# Fitting a nanobody to a Bacillaceae protein

A tyrosine on a short helix anchors this site, with an arginine and a histidine close by and a second tyrosine contributed by another helix. The target is a Bacillaceae protein of the endonuclease/exonuclease/phosphatase family, possibly a single domain of it, and the binder is a nanobody. All structures and binding effects here are computed estimates, and none has been tested experimentally.

Target sequence: MNNFAKKNVNNKAVILGDYNTGLSEDAQGVPFYGMEFMRNLLDLGWIDTWRYTHGNFSGYSWYSTKGNGFRIDHVFASPILYEVILESYFSHQERMSKISDHSVLIVELAI

Starting nanobody: DVQLVESGGGLVQAGGSLGLSCAASGTIDGRNVMGWYRQAPGKQREMVATSTKLGRTNYADSAKGRFTISRDNAKNTVYLQMNSLKPEDTAVYYCNYYQYLPGRRPKDYWGQGTQVTVSS

In silico complex, binder last:
């Protein structure tokens, strides 16, 4: 992951998936293991597309059995994509209907 | 750096209305999200509403239908119109400016807060 991120930070690239981690602000419960990984992506200049469109607003993609929310699904965009990120949002219907235990992260780019 | 100036707080009766304002000044660059957060005594700070530079808005469930966020990009100012106020809305309301610049970590700026008190 870090090698791919370093190699591609100056290219048109996205990194997407279930990272099973986030930053402190992405967890309602116990802090994530592996937060340094996310900090490293940001330090390289990768754009957290959720935060880019939501700022400090809280949103979660997965919930524990205690009901604590966690944002663990992310799309990072390389810096060259800065001007073309239009929208980022979670579709929660898939999680609430139990088709998935995660909400779906949708990112819209103007290409 | 960004400086934030909040205004419009005060004392209001339950069922009443109040408008908050937050003006941003300084290095106003890049894409940003402005928003309102609140903290009641003994509670953690919670989100209320956010607005992007392009006009997209998000609301906490407690605010939906009663509060309206709006934004004047020319003045770099965000507003929160609060209607049908309840004693539970009593808190210090903070303005937030969340700044994304190309190739940089995002930066986070907070105002000093403005007290809103809703009497029953």
């Amino acid at each position: 992951m870090n090698n791919f991120a370093k190699k591609n930070v100056n290219n048109k690239a996205v990194i997407l998936g279930d990272y099973n981690t986030g930053l402190s602000e992405d967890a309602q419960g116990v802090p994530f293991y592996g937060m340094e990984f996310m900090r490293n992506l940001l330090d390289l200049g990768w754009i957290d597309t959720w935060r880019y469109t939501h700022g400090n607003f809280s949103g979660y993609s997965w919930y524990s059995t205690k009901g604590n929310g966690f944002r663990i699904d992310h799309v990072f965009a390389s810096p060259i994509l800065y001007e073309v990120i239009l929208e980022s949002y979670f579709s929660h219907q898939e999680r609430m209907s139990k088709i998935s235990d995660h909400s779906v992260l949708i990112v819209e780019l103007a290409i | 750096d960004v400086q934030l100036v909040e205004s419009g707080g005060g004392l209001v009766q339950a069922g009443g209305s109040l408008g908050l304002s937050c003006a941003a000044s300084g290095t106003i660059d890049g894409r940003n999200v402005m928003g309102w957060y609140r903290q009641a005594p003994g509670k953690q700070r919670e989100m209320v509403a956010t607005s992007t530079k392009l006009g997209r808005t998000n609301y906490a469930d407690s605010a939906k239908g009663r509060f309206t966020i709006s934004r004047d990009n020319a003045k770099n100012t965000v507003y929160l119109q609060m209607n049908s106020l309840k004693p539970e809305d009593t808190a210090v309301y903070y303005c937030n400016y969340y700044q994304y610049l190309p190739g940089r970590r995002p930066k986070d700026y907070w105002g000093q807060g403005t007290q809103v008190t809703v009497s029953s």

Residues are numbered sequentially along each chain, without an antibody numbering scheme. At the start, the binder's CDR1 loop meets target Tyr52, Tyr82 and Glu83, while CDR2 reaches Thr53, Phe57 and Glu87. CDR3 lies across the target's Ile47, Arg51 and Asn56. Mutations always refer to the binder, and each mutant is compared with the parent sequence, meaning the best design so far.

1. Upon T52S, the complex with the target is predicted to form more readily. Thr52 in CDR2 rests against target Thr53, whereas serine, one methyl group smaller, only grazes it. A reduced contact does not by itself explain the gain. This mutant becomes the parent sequence.

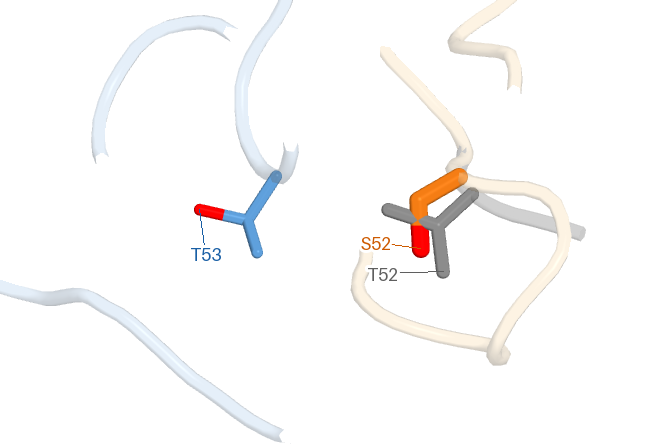
T52S beside target Thr53, with the old side chain in gray, the new one in orange and the target in blue. Each close-up shows one of several predicted models, with close polar atoms joined by dashes; a bond that most other predictions lack is treated as absent in the text.

2. Modeling suggests that, upon Y98F, the binder retains about the same affinity. Either ring at this CDR3 position lies against target Arg51, Gly55 and Asn56. The tyrosine hydroxyl has no hydrogen bond to lose here, so the ring appears to do the work. The parent sequence is unchanged.

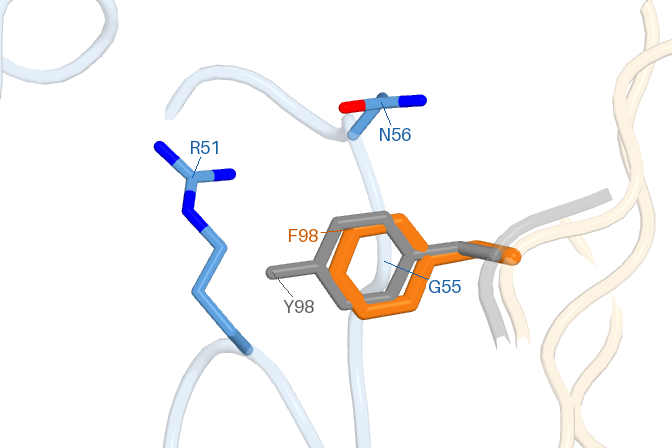
Y98F with target Arg51, Gly55 and Asn56.

3. With the parent sequence as the baseline, N58D/Y98F/R105T/D108N raises predicted affinity. In CDR2, Asp58 keeps the contact with target Phe57 and adds packing and a hydrogen bond with His54, a natural partner for a carboxylate. In CDR3, Thr105 gives up the arginine's contact with target Leu42 and its salt bridge to Asp43, but also removes a positive charge near target Arg39. Phe98 packs as the tyrosine did, and Asn108 preserves the hydrogen bond to target Asn56. The new bond and the relief of repulsion may both help, though neither is isolated. All four mutations are carried forward.

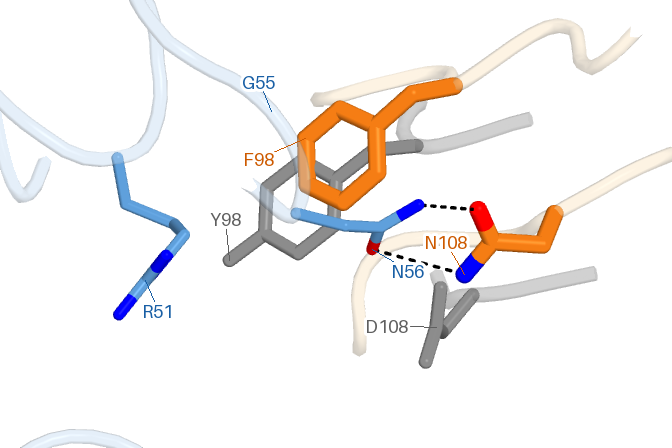
Y98F and D108N with target Arg51, Gly55 and Asn56.

4. D58G seems, in the model, to diminish affinity. Glycine has no side chain to offer target His54, so the hydrogen bond and packing there vanish, and only a faint contact with Phe57 remains. As a lone mutation, it suggests that this part of the target rewards a side chain at binder position 58. Asp58 stays.

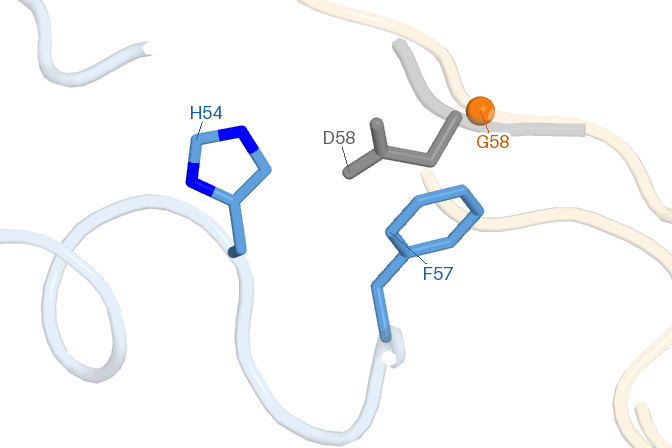
D58G with target His54 and Phe57.

5. Upon R31Y/F98T/Y100H/L101F, the complex is predicted to form far less readily. The mutant finds no reliable binding pose, so only the old contacts can be described. Arg31 in CDR1 engages target Tyr52, Tyr82, Glu83 and Ile85. In CDR3, Phe98 and Tyr100 both lean on target Arg51, while Leu101 is peripheral. Disturbing several central contacts at once probably costs too much, and the mutant is dropped.

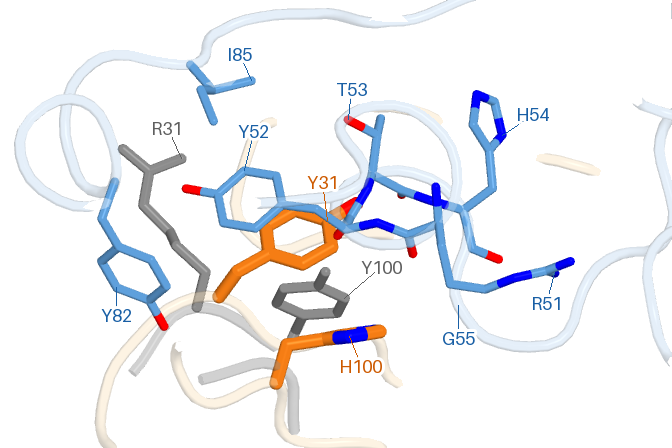
Y100H and R31Y, laid onto the earlier design's pose, with target Arg51, Tyr52, His54 and Tyr82 among the residues drawn.

6. Modeling suggests that, upon R31N/V33T/F98Y/L101I, the binder loses a great deal of affinity. Asn31 still hydrogen-bonds to target Tyr52, but lacks the arginine's links to Glu83 and Ile85. Thr33 in CDR1 keeps the valine's contact with target Gly55 and loses the one with His54. Tyr98 packs as before, and Ile101 makes no lasting contact. Elsewhere, binder Asp58 loses its bond to His54 as Arg56 gains one, and the Tyr100 backbone lets go of target Tyr82. The changes are too scattered to pin on one mutation, and none is kept.

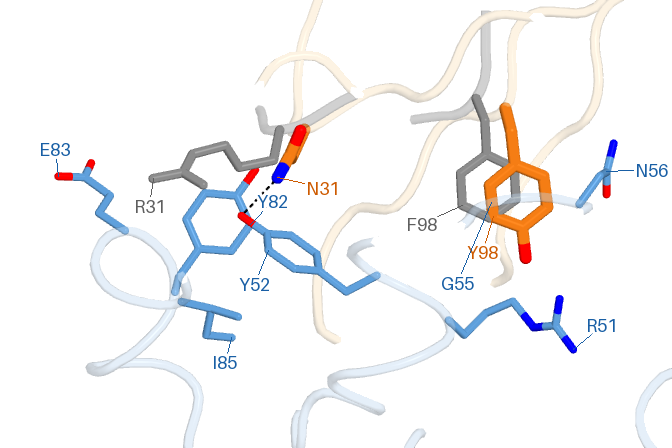
R31N and F98Y with target Arg51, Tyr52, Asn56, Tyr82 and Glu83 among the residues drawn.

7. Relative to the parent sequence, R31Y/S52T/N108D sharply lowers predicted affinity. Tyr31 lies against target Tyr52 and Tyr82 but makes none of the arginine's polar contacts. Thr52 again rests on target Thr53, and Asp108 still bonds to Asn56, although binder Tyr37 loses its own bond to that residue. Undoing the favorable T52S and stripping hydrogen bonds from position 31 may each contribute. The parent sequence stands.

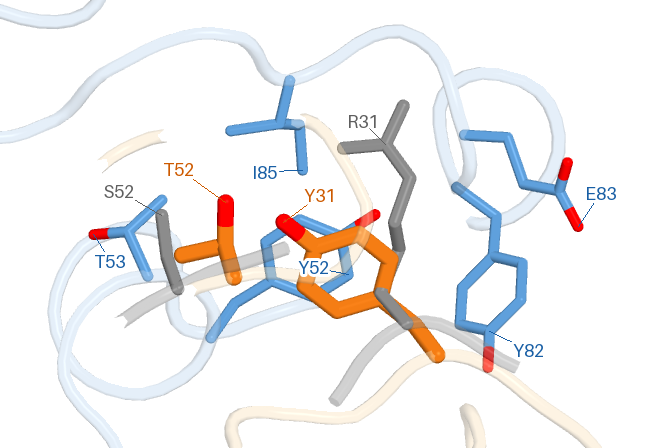
R31Y and S52T with target Tyr52, Thr53, Tyr82, Glu83 and Ile85.

8. S52T/F98S/Y100L/L101W appears to diminish modeled affinity severely. No dependable pose emerges. The mutant removes both CDR3 rings that cover target Arg51, puts a bulky tryptophan at the margin and restores Thr52. As in mutant 5, a small polar residue at 98 accompanies the loss of Tyr100, which hints that this surface needs broader cover. Nothing is carried forward.

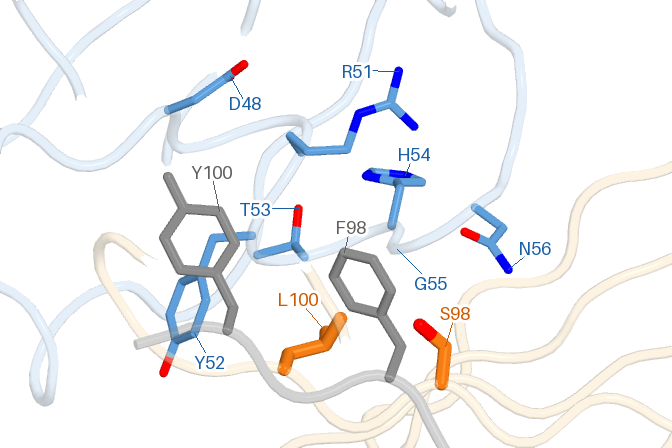
Y100L and F98S with target Asp48 and the stretch from Arg51 to Asn56.

9. Upon G30S/L54D/R56P/Y100L, the complex is expected to form less readily. In CDR2, Asp54 gives up the leucine's hydrophobic contact with target Leu86 and brings a negative charge toward Glu87. Pro56 settles against target Thr53 and His54 but cannot replace the arginine's salt bridge to Glu87, so the loop plausibly suits this acidic spot less well. Leu100 still meets target Arg51 and Tyr52, while losing Ile47 and the bond to the Asp48 backbone. Ser30 in CDR1 has no stable partner. Despite new bonds from binder Asp29 and Asn32 to target Tyr82, the mutant is set aside.

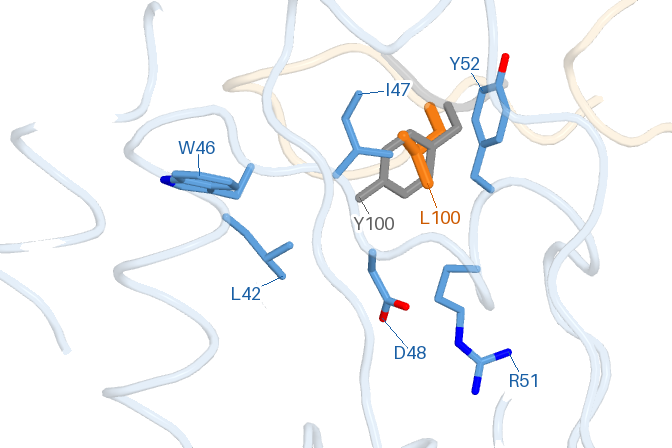
Y100L with target Ile47, Asp48, Arg51 and Tyr52 among the residues drawn.

10. Modeling suggests that, upon G30S/R56K/Y100R, the binder loses much of its affinity. There is no trustworthy pose to inspect. Ser30 is at the edge, and Lys56 preserves a positive charge. Arg100, however, puts a charge where tyrosine lay against target Ile47 and the positive Arg51. That mismatch is a reasonable suspect, though untested alone. The parent sequence is retained.

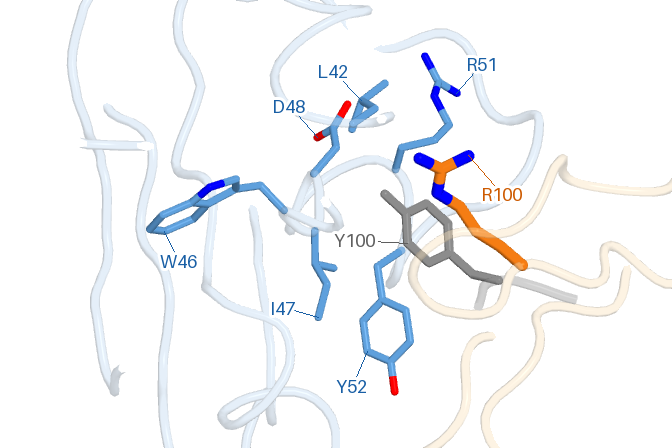
Y100R with target Ile47, Asp48, Arg51 and Tyr52 among the residues drawn.

11. Against the parent sequence, T50A/L54E/D58E/F98M lowers predicted affinity. Ala50 in CDR2 gains contact with target Phe57, and Met98 covers the same residues as phenylalanine. Glu54, though, scarcely reaches target Leu86, and Glu58 loses His54. Because glutamate has the same charge as aspartate, the bond to His54 may depend on side-chain length. An acid at binder position 54 again accompanies a loss, and these mutations are discarded.

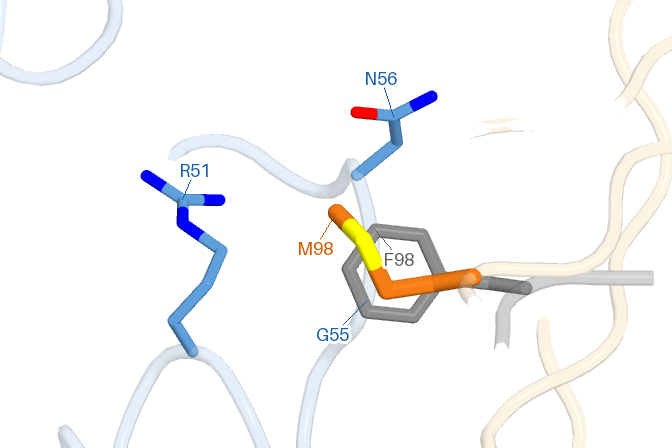
F98M with target Arg51, Gly55 and Asn56.

12. R31N/Q99L/G103A seems to enhance predicted affinity. Asn31 surrenders the salt bridge to target Glu83 and the bonds to the Glu83 and Ile85 backbone. It still nestles against target Tyr52 and Tyr82, hydrogen-bonding to the backbone of the first and using its own backbone to bond to the second. In CDR3, Leu99 just brushes Tyr82, and Ala103 remains as marginal as the glycine. The contacts do not explain the gain, but the salt bridge looks dispensable, and R31N alone is unlikely to account for mutant 6. All three mutations join the parent sequence.

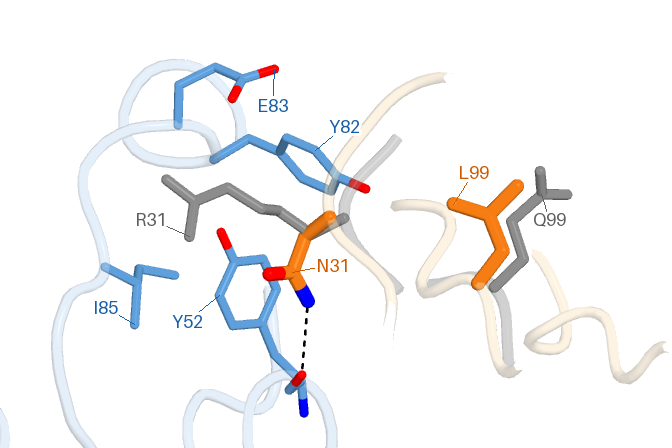
R31N and Q99L with target Tyr52, Tyr82, Glu83 and Ile85.

13. Upon D58Y/L99V/A103T, the modeled complex forms much less readily. Tyr58 touches target His54 but loses both the hydrogen bond to it and the contact with Phe57. Val99 and Thr103 contribute little or no contact. Elsewhere, binder Asn31 loses its bonds to target Tyr52 and Tyr82, and binder Arg104 presses against the like-charged target Arg39. An oversized residue at 58 and this repulsion could both be involved. The mutant is not kept.

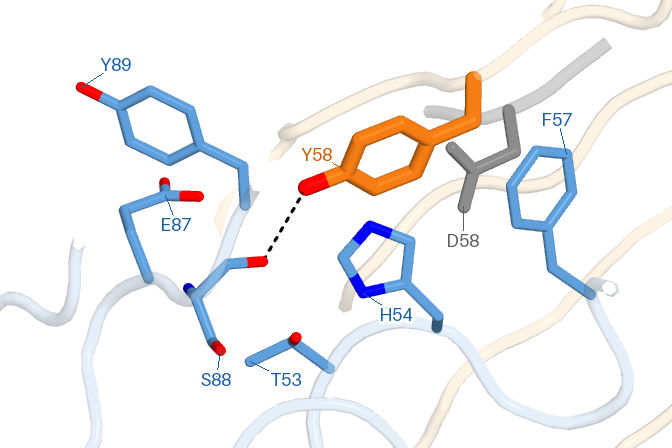
D58Y with target Thr53, His54 and Phe57 among the residues drawn.

14. Modeling suggests that, upon G30P/L54V/D58N/Y100I, the binder roughly retains its affinity. Val54 maintains the contact with target Leu86, and Asn58 still bonds to His54, so that bond need not involve a charge. Ile100 loses target Ile47 and Asp48 but keeps Arg51, Tyr52 and the backbone bond to Tyr82. Pro30 makes no lasting contact, while binder Asn31 rearranges its bonds and Lys53 gains one to target Tyr52. A nonaromatic hydrophobe can apparently serve at 100, at least in this company. The parent sequence stays.

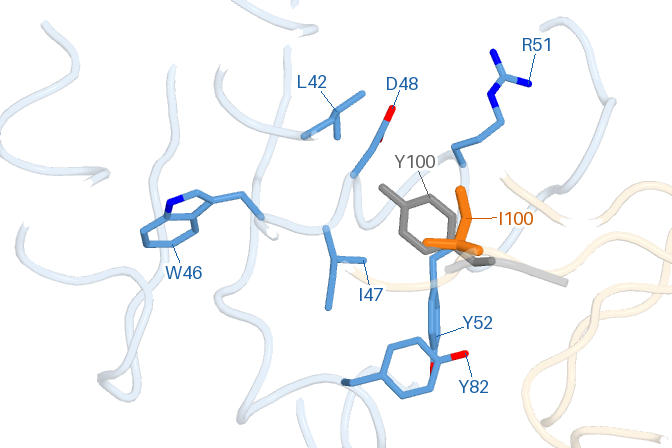
Y100I with target Ile47, Asp48, Arg51, Tyr52 and Tyr82 among the residues drawn.

15. With the parent sequence as the baseline, L54M keeps predicted affinity about level. Methionine lies against target Leu86 just as leucine does. Together with the valine result, this suggests that hydrophobic character matters more here than exact shape. Leu54 is retained.

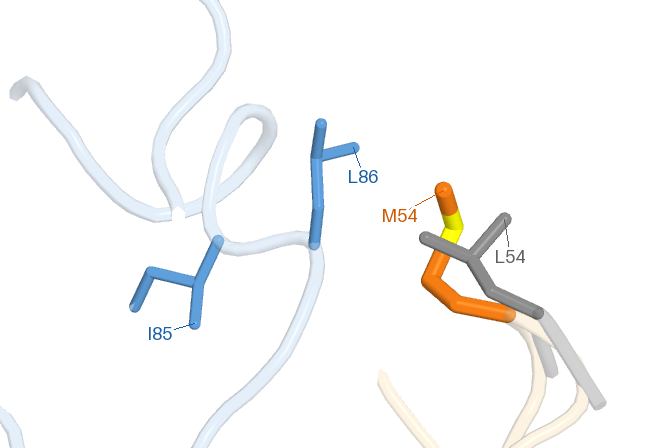
L54M with target Ile85 and Leu86.

16. G30H seems to leave computed affinity essentially intact. Histidine forms a hydrogen bond to target Glu83, which glycine only skims. Meanwhile, binder Asn31 trades its backbone-mediated bonds for others to target Tyr52 and Glu83, so the gains and losses may cancel. Gly30 stays.

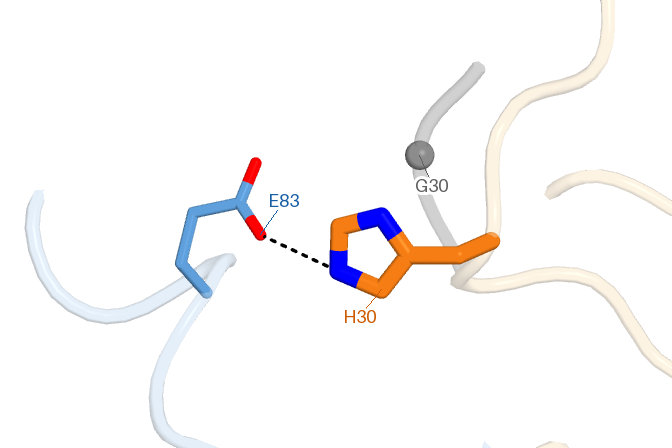
G30H with target Glu83, with the old binder laid onto the new pose.

The best design overall is mutant 12, which carries R31N/T52S/N58D/Y98F/Q99L/G103A/R105T/D108N. It is predicted to bind far better than the starting nanobody, although confidence in its modeled interface is only moderate.

Final nanobody: DVQLVESGGGLVQAGGSLGLSCAASGTIDGNNVMGWYRQAPGKQREMVATSSKLGRTDYADSAKGRFTISRDNAKNTVYLQMNSLKPEDTAVYYCNYFLYLPARTPKNYWGQGTQVTVSS

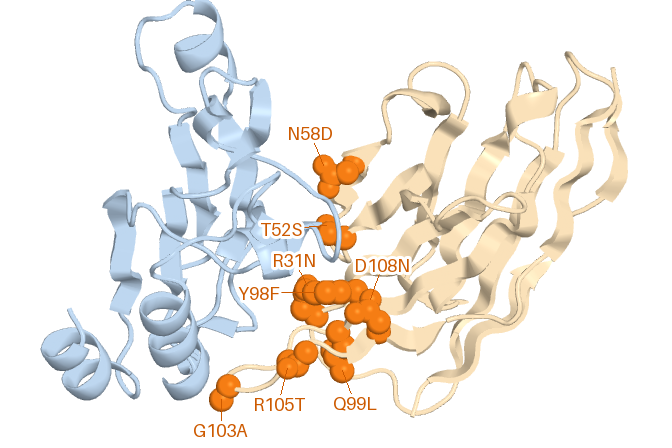
The final complex, with the target in pale blue, the binder in pale orange and the side chains that differ from the start as orange spheres.

For this target, the predictions favor broad, uncharged cover over Arg51 and its neighbors, supplied by binder Phe98 and Tyr100. Tyrosine also serves at 98, and isoleucine is tolerated at 100 in one combination. Around that core, they favor a residue at binder 31 that both packs and hydrogen-bonds at target Tyr52 and Tyr82, as asparagine does, and a short polar residue at 58, aspartate or asparagine, for target His54. Serine is preferred to threonine at binder 52, and a hydrophobe at 54 suits target Leu86. The best design also keeps binder Arg56 paired with target Glu87, and Tyr37, Asn96 and Asn108 bonded to target Asn56.

The clearest thing to avoid is glycine at binder 58. Other warnings come from combined mutations and are less certain: glutamate or tyrosine at 58, tyrosine at 31, acids at 54, small polar residues at 98, arginine at 100, and positive charge near target Arg39.